User: An arginine near the start of the target, SoxY from an unclassified Hydrogenobaculum, sits among acidic side chains of a 90-residue minibinder. What changes would suit this site?

Target: MLDRRELFKLGTGAWLGLALAPILEVPILSIGAPATPQEDAKSLEKIEKSLQKVFGKSLKDVKQDPKVKLSSPTIAENGLHVPVSVEADYPIEDIKSLHIFVDENPDPHISYIELTPLSGKAFFQVPIRMAQSSYVRGIALLKDGSLVGDFKFTKVTVGGCG

Starting binder: MKREEILEIAEKVFKVPINPFTTEGPLFSFFLLRKGKIPIAVALYEDDDGRIVAEILYDGEIYELEADNKKEPIAEFLEDVAEAVDELVQ

A model of the two together, with the target as the first chain:
């Protein structure tokens, strides 16, 4: 019986709307600017070490693939509860696991799931913690050992410790 | 508490296939698998007072349940989480 304790809605629907509210910060006035900030050398070294640890591979081994869709807000006002999903348009039997990386977190390999036939489809949705503004990467490890992925830069207004 | 113990309890309580996943922050997290539907995510945290807190991700929204106190048995708490999930999906 639910009335023994209260269920709180954290209001992520309103937060998703707020995360999109500063569309003006999408660089209409800066059309020539990069769509995402360039990472510095320390951040690149950290994500490279993480990928090497998790997969034995480097960032260049992750193929950008339109069949992999990462959903992450452009702006997250609360880094403690950033709604992220990874979907791969591959047969579930071809996928070993889905992974989420946040380059600027202390440990970039923040989430993963190993898929089973019972999963129904190759989809992984989770609220994540982001320590600061960062690339968010969705990577599918295929059973043939290849890596396919997508990425997006998410700005964080109030960072979450992760 | 061991992940295997929580998984066994959750499998009994929720009565649907469960797929554990790893994410930074929660003590334990898993999907409730639903045939042909987006899974429901459940993540268990320990708050600063030592209480277990469940976050439920359903239909793009995050919902939260808190244990009554830090001594509440996990199985009783997960039964209430299951009731909350049932009410959310109705």
């Amino acid at each position: 019986m639910l009335d023994r304790r209260e269920l709180f809605k954290l209001g992520t629907g309103a937060w998703l709307g707020l995360a999109l509210a500063p569309i003006l910060e999408v660089p209409i006035l800066s059309i020539g600017a990069p769509a995402t900030p360039q990472e510095d050398a320390k951040s690149l070294e950290k994500i490279e070490k993480s990928l090497q640890k998790v997969f034995g591979k480097s960032l260049k081994d992750v193929k950008q693939d339109p069949k992999v869709k990462l959903s992450s807000p452009t702006i997250a006002e609360n880094g403690l509860h950033v709604p992220v999903s990874v979907e791969a348009d591959y047969p579930i039997e071809d996928i070993k696991s889905l992974h989420i990386f946040v380059d600027e977190n202390p440990d970039p390999h923040i989430s993963y799931i190993e898929l089973t036939p019972l999963s129904g489809k190759a989809f992984f949705q989770v609220p994540i913690r982001m320590a600061q503004s960062s690339y968010v990467r969705g990577i599918a490890l295929l059973k043939d050992g290849s890596l396919v992925g997508d990425f997006k830069f998410t700005k964080v207004t109030v960072g979450g410790c992760g | 508490m061991k992940r295997e113990e929580i998984l066994e309890i959750a499998e009994k309580v929720f009565k649907v296939p469960i797929n554990p996943f790893t994410t930074e922050g929660p003590l334990f997290s898993f999907f409730l698998l639903r045939k042909g539907k987006i899974p429901i995510a459940v993540a268990l945290y320990e708050d600063d007072d030592g209480r277990i807190v469940a976050e439920i991700l359903y239909d793009g929204e995050i919902y939260e349940l808190e244990a009554d106190n830090k001594k509440e048995p996990i199985a009783e708490f997960l039964e209430d989480v299951a009731e909350a999930v049932d009410e959310l999906v109705q």

Advisor: That is the target's Arg5. The binder also covers a hydrophobic patch around target Ile113 and Phe124. The structures, and every gain, loss or tie in binding, are computed rather than measured. Each variant is compared with the template, the best design so far.

User: Predict the consequence of Glu72Leu/Glu83Gln for target engagement.

Advisor: Probably little change, so the template stays. Leu72 gives up a salt bridge to target Arg5, while position 83 only grazes the target before and after. Other acidic binder residues around Arg5 may make that bridge dispensable.

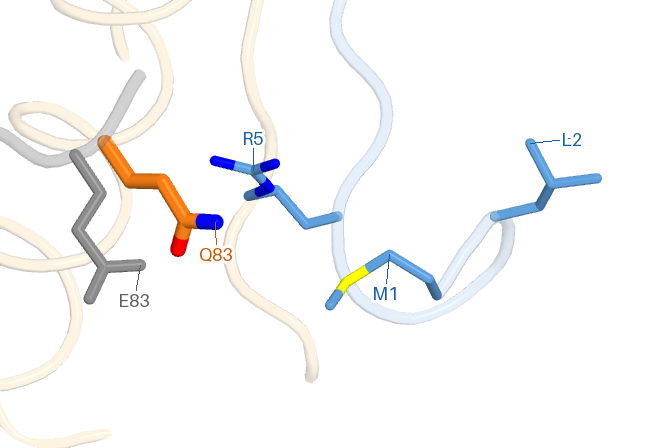
Glu83Gln near target Met1, Leu2 and Arg5, with the old side chain gray, the new one orange and target residues blue. Dashes in these pictures mark polar contacts in a single prediction; the discussion ignores those that don't recur across predictions.

User: Is the effect of Thr23Gly/Ile62Leu on affinity positive, negative or null?

Advisor: Negative, by prediction, and the complex cannot be modelled reliably. Thr23 hydrogen-bonds to target Ser111, and Ile62 lies against target Leu10 and Pro127. Either a more flexible loop or an altered side-chain shape could be responsible.

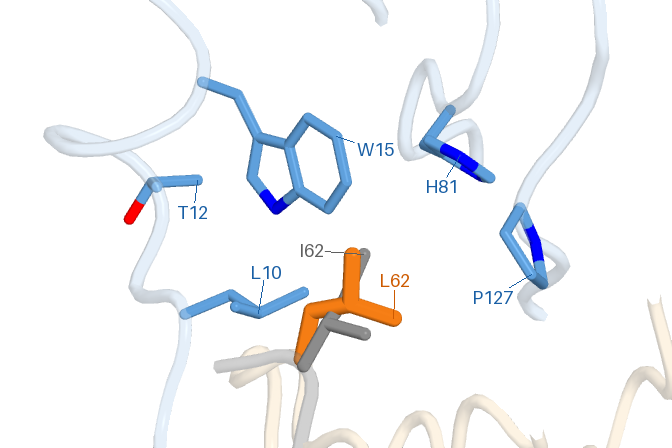
Ile62Leu with target Leu10, His81 and Pro127.

User: True or false: Phe31Met/Arg51Tyr would boost affinity.

Advisor: True, predicted affinity rises greatly, making this the template. Phe31 touches target Ile113, Phe124 and Gln125; Met31 meets Phe123 and Phe124, and binder Pro39 and Ala41 now reach Gln125. Flexible methionine may let the surfaces settle together, although Tyr51, which like the arginine makes no lasting contact, could contribute indirectly.

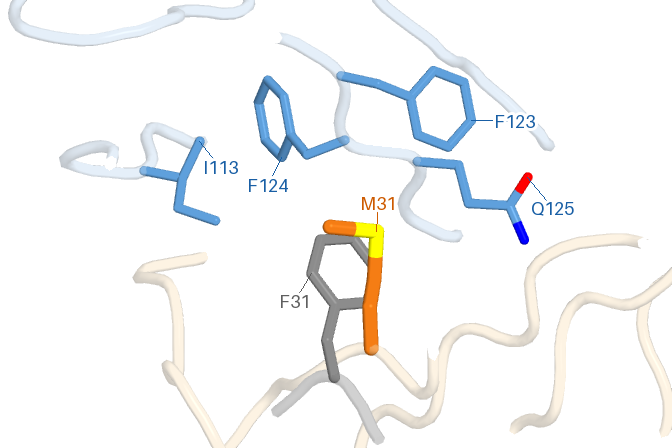
Phe31Met beside target Ile113, Phe123, Phe124 and Gln125.

User: Any binding penalty from Met31Phe/Ile40Gln?

Advisor: Yes, a large predicted penalty. The restored ring touches target Ile113, Phe124 and Val126, Gln40 loses isoleucine's faint contact with target Gln125, and binder Pro39 loses its backbone hydrogen bond there. This fits a preference for methionine, without separating the two replacements.

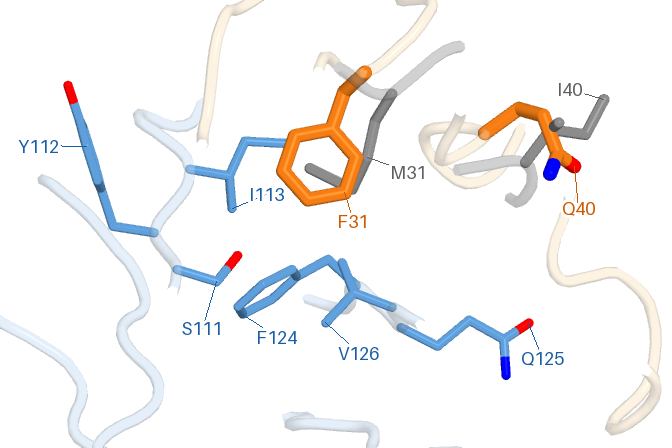
Met31Phe/Ile40Gln near target Ile113, Phe124 and Gln125, with the old binder laid onto the new pose.

User: After Tyr45Trp/Glu87Asp, how well does this binder bind?

Advisor: Probably less well than the template. Trp45 keeps tyrosine's contact with target Arg129 and adds Ile128, while neither acid at binder position 87 holds the target. The contacts don't explain the decline.

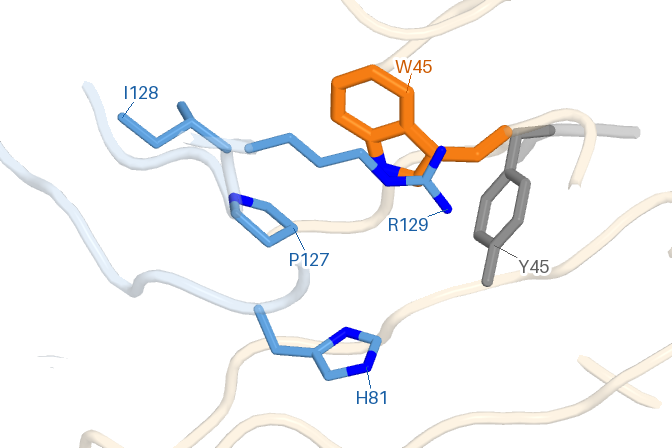
Tyr45Trp beside target Ile128 and Arg129.

User: Assess whether Glu66Lys damages binding.

Advisor: It does; predicted binding suffers badly. Glu66 has no persistent contact, and Lys66 actually gains a backbone hydrogen bond to target Arg5. One possible explanation is that reversing the charge disfavors the target's basic N-terminal stretch.

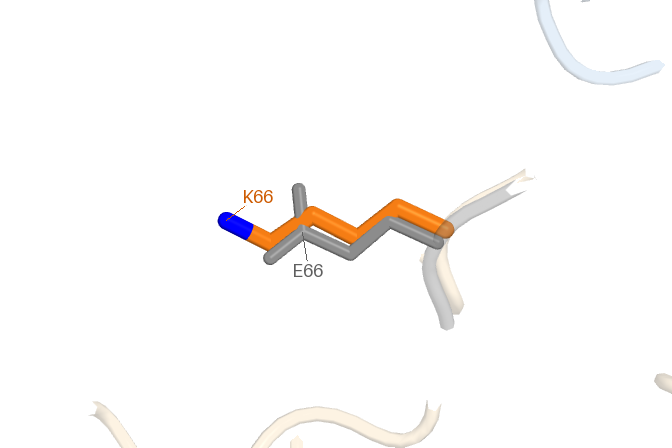
Glu66Lys, with no target residue close enough to draw.

User: What would Leu57Tyr do to target engagement?

Advisor: Probably weaken it greatly, with no dependable arrangement of the complex. Leu57 nestles among target Pro83, Gln125, Val126 and Pro127, where a long aromatic side chain may not fit.

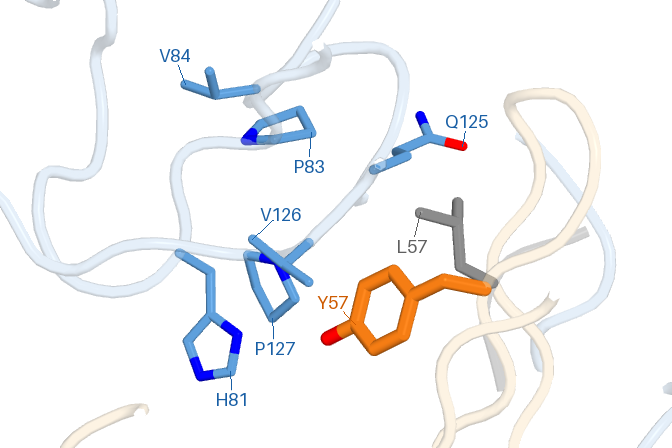
Leu57Tyr among target Pro83, Gln125, Val126 and Pro127.

User: Is the effect of Leu88Glu positive, negative or null?

Advisor: Strongly negative in the prediction. Leu88 rests against target Leu7, and glutamate abandons that contact. The binder shifts, losing hydrogen bonds to target Leu10 and Glu114, which suggests that this leucine pairing steadies the wider interface.

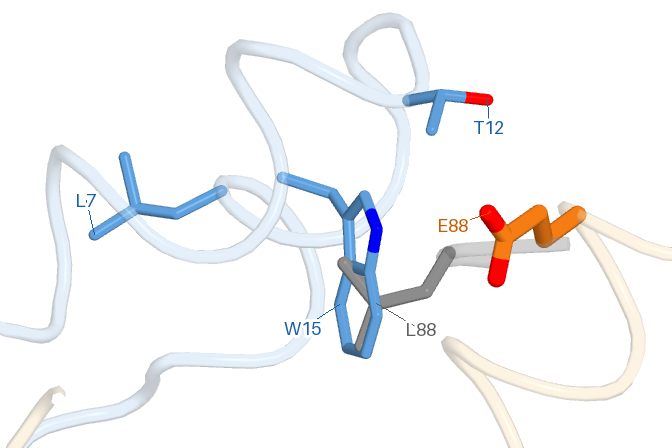
Leu88Glu with target Leu7, Thr12 and Trp15.

User: True or false: Leu57Val/Glu64Arg would raise affinity.

Advisor: False; computed affinity falls sharply. The shorter Val57 retains target Gln125 and Pro127 but loses Pro83 and Val126. Arg64 loses glutamate's backbone pairing with target Phe8 and its contact with Leu10. Either change could account for the fall.

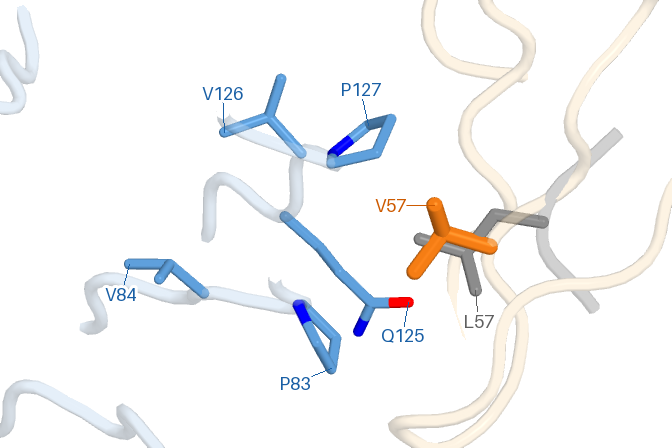
Leu57Val with target Pro83, Gln125, Val126 and Pro127.

User: Any penalty from Glu55Lys/Glu61Phe?

Advisor: Yes, a heavy one is predicted, and the binder's placement becomes uncertain. Glu55 hydrogen-bonds to target His81, while Glu61 lies along target Lys9 and hydrogen-bonds to Thr12. Removing both acids plausibly spoils those polar matches.

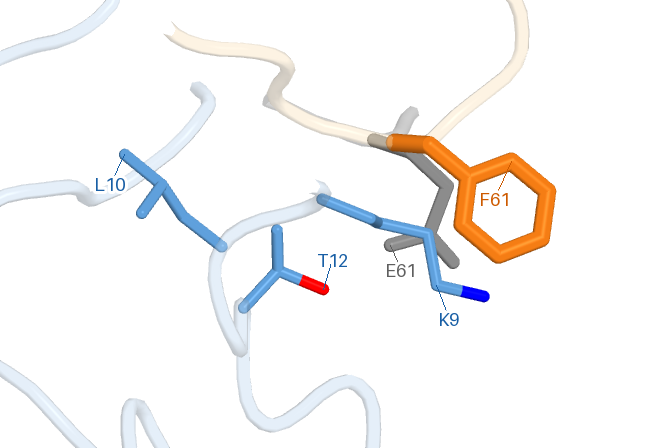
Glu61Phe near target Lys9, Leu10 and Thr12, with the variant laid onto the template's pose.

User: How well does it bind after Asn19Leu?

Advisor: Probably better than before, and this becomes the template. Asn19 hydrogen-bonds to target Ser119 and the Glu114 backbone; Leu19 instead leans on target Ile113. Covering that hydrophobic side chain apparently outweighs the lost bonds.

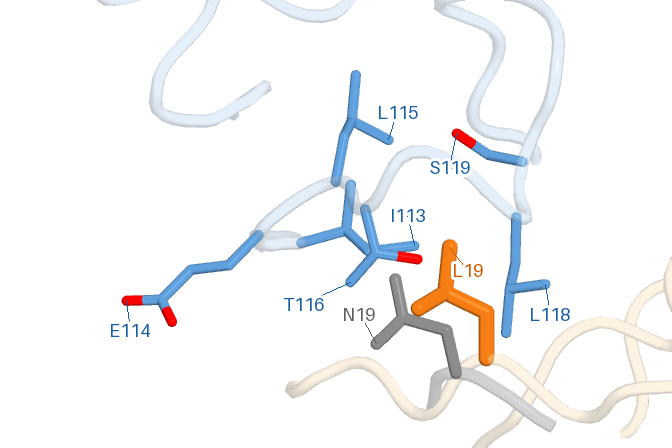
Asn19Leu beside target Ile113, Glu114 and Ser119.

User: Assess whether Leu33Tyr harms binding.

Advisor: It does, by prediction. Leu33 touches target Leu118 and Ser119. Tyrosine keeps Ser119 and hydrogen-bonds to the target's Phe123 backbone, but loses Leu118, while binder Ile38 loses Phe123. Here too, nonpolar contact seems worth more than a hydrogen bond.

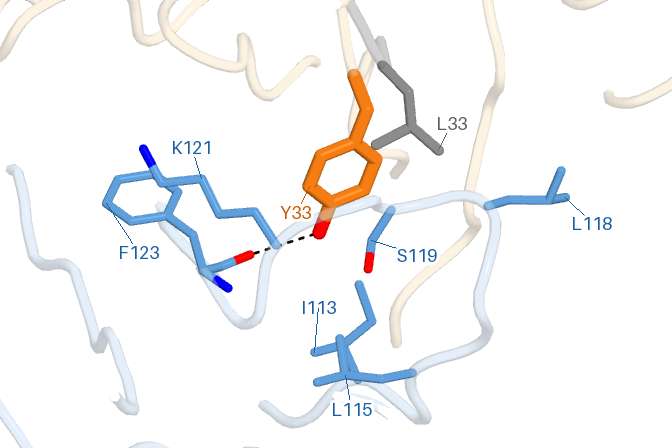
Leu33Tyr with target Leu118, Ser119 and Phe123.

User: Predict the consequence of Leu57Glu.

Advisor: Probably much weaker engagement, with no trustworthy model of the complex. A charge replaces the leucine between target Pro83 and Pro127. Together with tyrosine and valine, this suggests the spot needs both leucine's size and its nonpolar character.

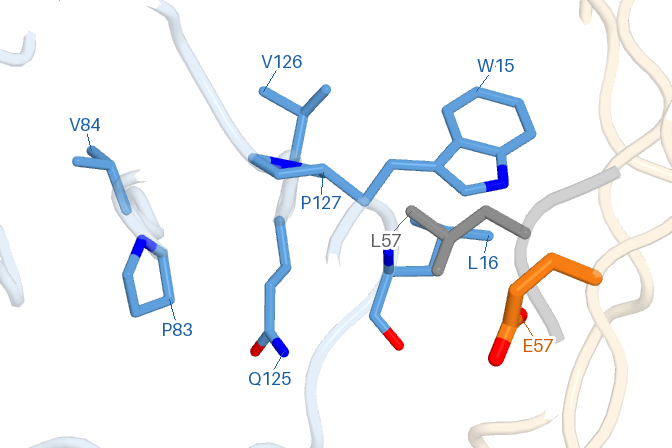
Leu57Glu among target Pro83, Val126 and Pro127.

User: Is Met31Gln/Glu61Lys positive, negative or null for affinity?

Advisor: Negative, as modelled. Gln31 keeps methionine's contact with target Phe124, adds Ile113, and hydrogen-bonds to the backbone of Phe123 and Gln125. Lys61 loses glutamate's contact with target Lys9. Charge repulsion or burial of a polar amide could be the cost.

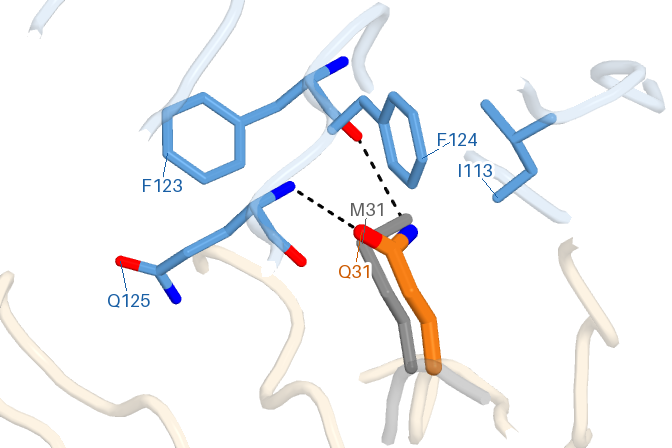
Met31Gln beside target Ile113, Phe123, Phe124 and Gln125.

User: True or false: Ile38Tyr/Glu64Ala would boost affinity.

Advisor: False; predicted affinity stays about level, so the template stands. Tyr38 keeps target Phe123 and adds Lys121 and a hydrogen bond to the target's Glu87. Ala64 preserves the backbone pairing with target Phe8 and the contact with Leu10, so glutamate's charge looks unnecessary here.

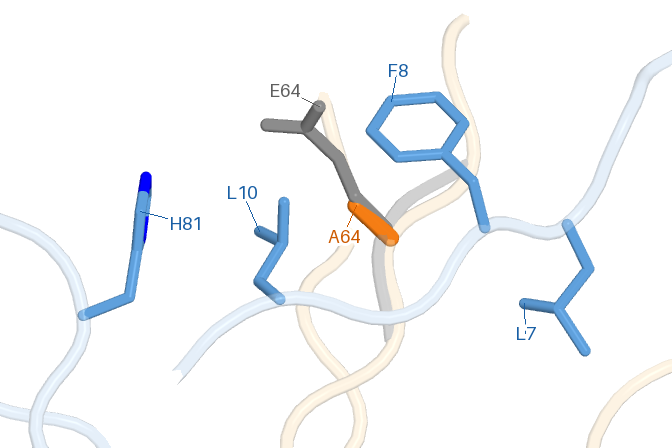
Glu64Ala near target Leu7, Phe8 and Leu10.

User: Any binding penalty from Thr23Ser/Glu24Leu?

Advisor: None; it's a predicted bonus, and the new template. Both positions keep their hydrogen bonds to the target's Ile110 backbone. Ser23 sheds contacts with target Ser111 and Val126, while Leu24 touches Asp107 as well as Ile110. Removing an acid near Asp107 may help, but neither replacement is tested alone.

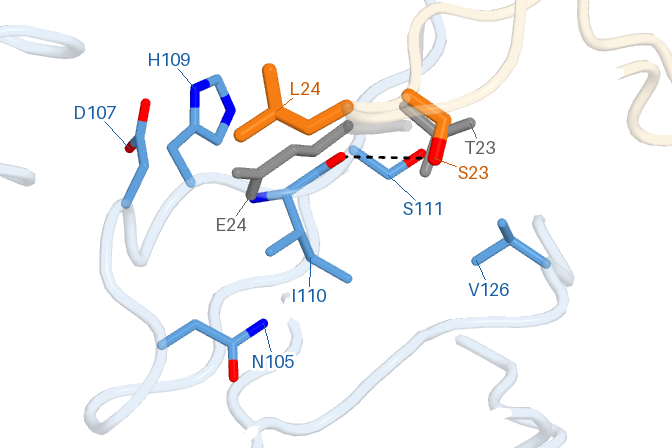
Thr23Ser/Glu24Leu beside target Asp107, Ile110 and Ser111.

User: After Thr22Met/Ile62Arg, how well does it bind?

Advisor: Probably far less well. Met22 keeps threonine's contacts with target Ser111 and Tyr112. Arg62 retains its backbone pairing with target Leu10 and gains a hydrogen bond to His81, but loses Val82, Pro83 and Pro127. That lost hydrophobic contact is the likelier cause, though unproven.

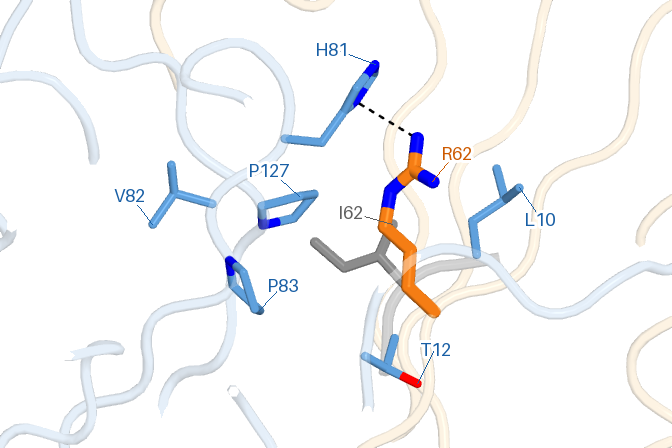
Ile62Arg with target Leu10, His81, Val82, Pro83 and Pro127.

User: Which design comes out best?

Advisor: The one carrying Asn19Leu/Thr23Ser/Glu24Leu/Phe31Met/Arg51Tyr. It is predicted to bind far better than the start, with a confidently modelled interface.

Final binder: MKREEILEIAEKVFKVPILPFTSLGPLFSFMLLRKGKIPIAVALYEDDDGYIVAEILYDGEIYELEADNKKEPIAEFLEDVAEAVDELVQ

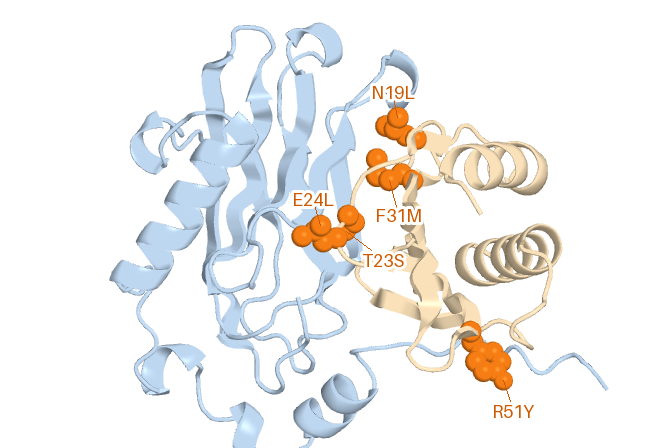
The final complex, with the target pale blue, the binder pale orange and side chains that differ from the start as orange spheres.

User: What does this target want from a binder?

Advisor: The predictions favor aliphatic side chains on its hydrophobic patches: binder Leu57 between target Pro83 and Pro127, Leu88 against Leu7, Leu19 against Ile113, and Leu33 against Leu118. Evidence from paired replacements also supports Met31 against target Phe124, Ile62 beside Pro127, and Ser23 with Leu24 near Ile110.

Backbone hydrogen bonds from binder positions 22, 24, 62 and 64 align the chains. Acidic residues appear to suit the target's basic regions, especially binder Glu66 and probably Glu55 and Glu61, though Glu64 and Glu72 seem dispensable.

The predictions argue against a charge at binder position 57 or 88, tyrosine at 33 or 57, lysine at 66, and giving up close nonpolar contact merely to add a hydrogen bond.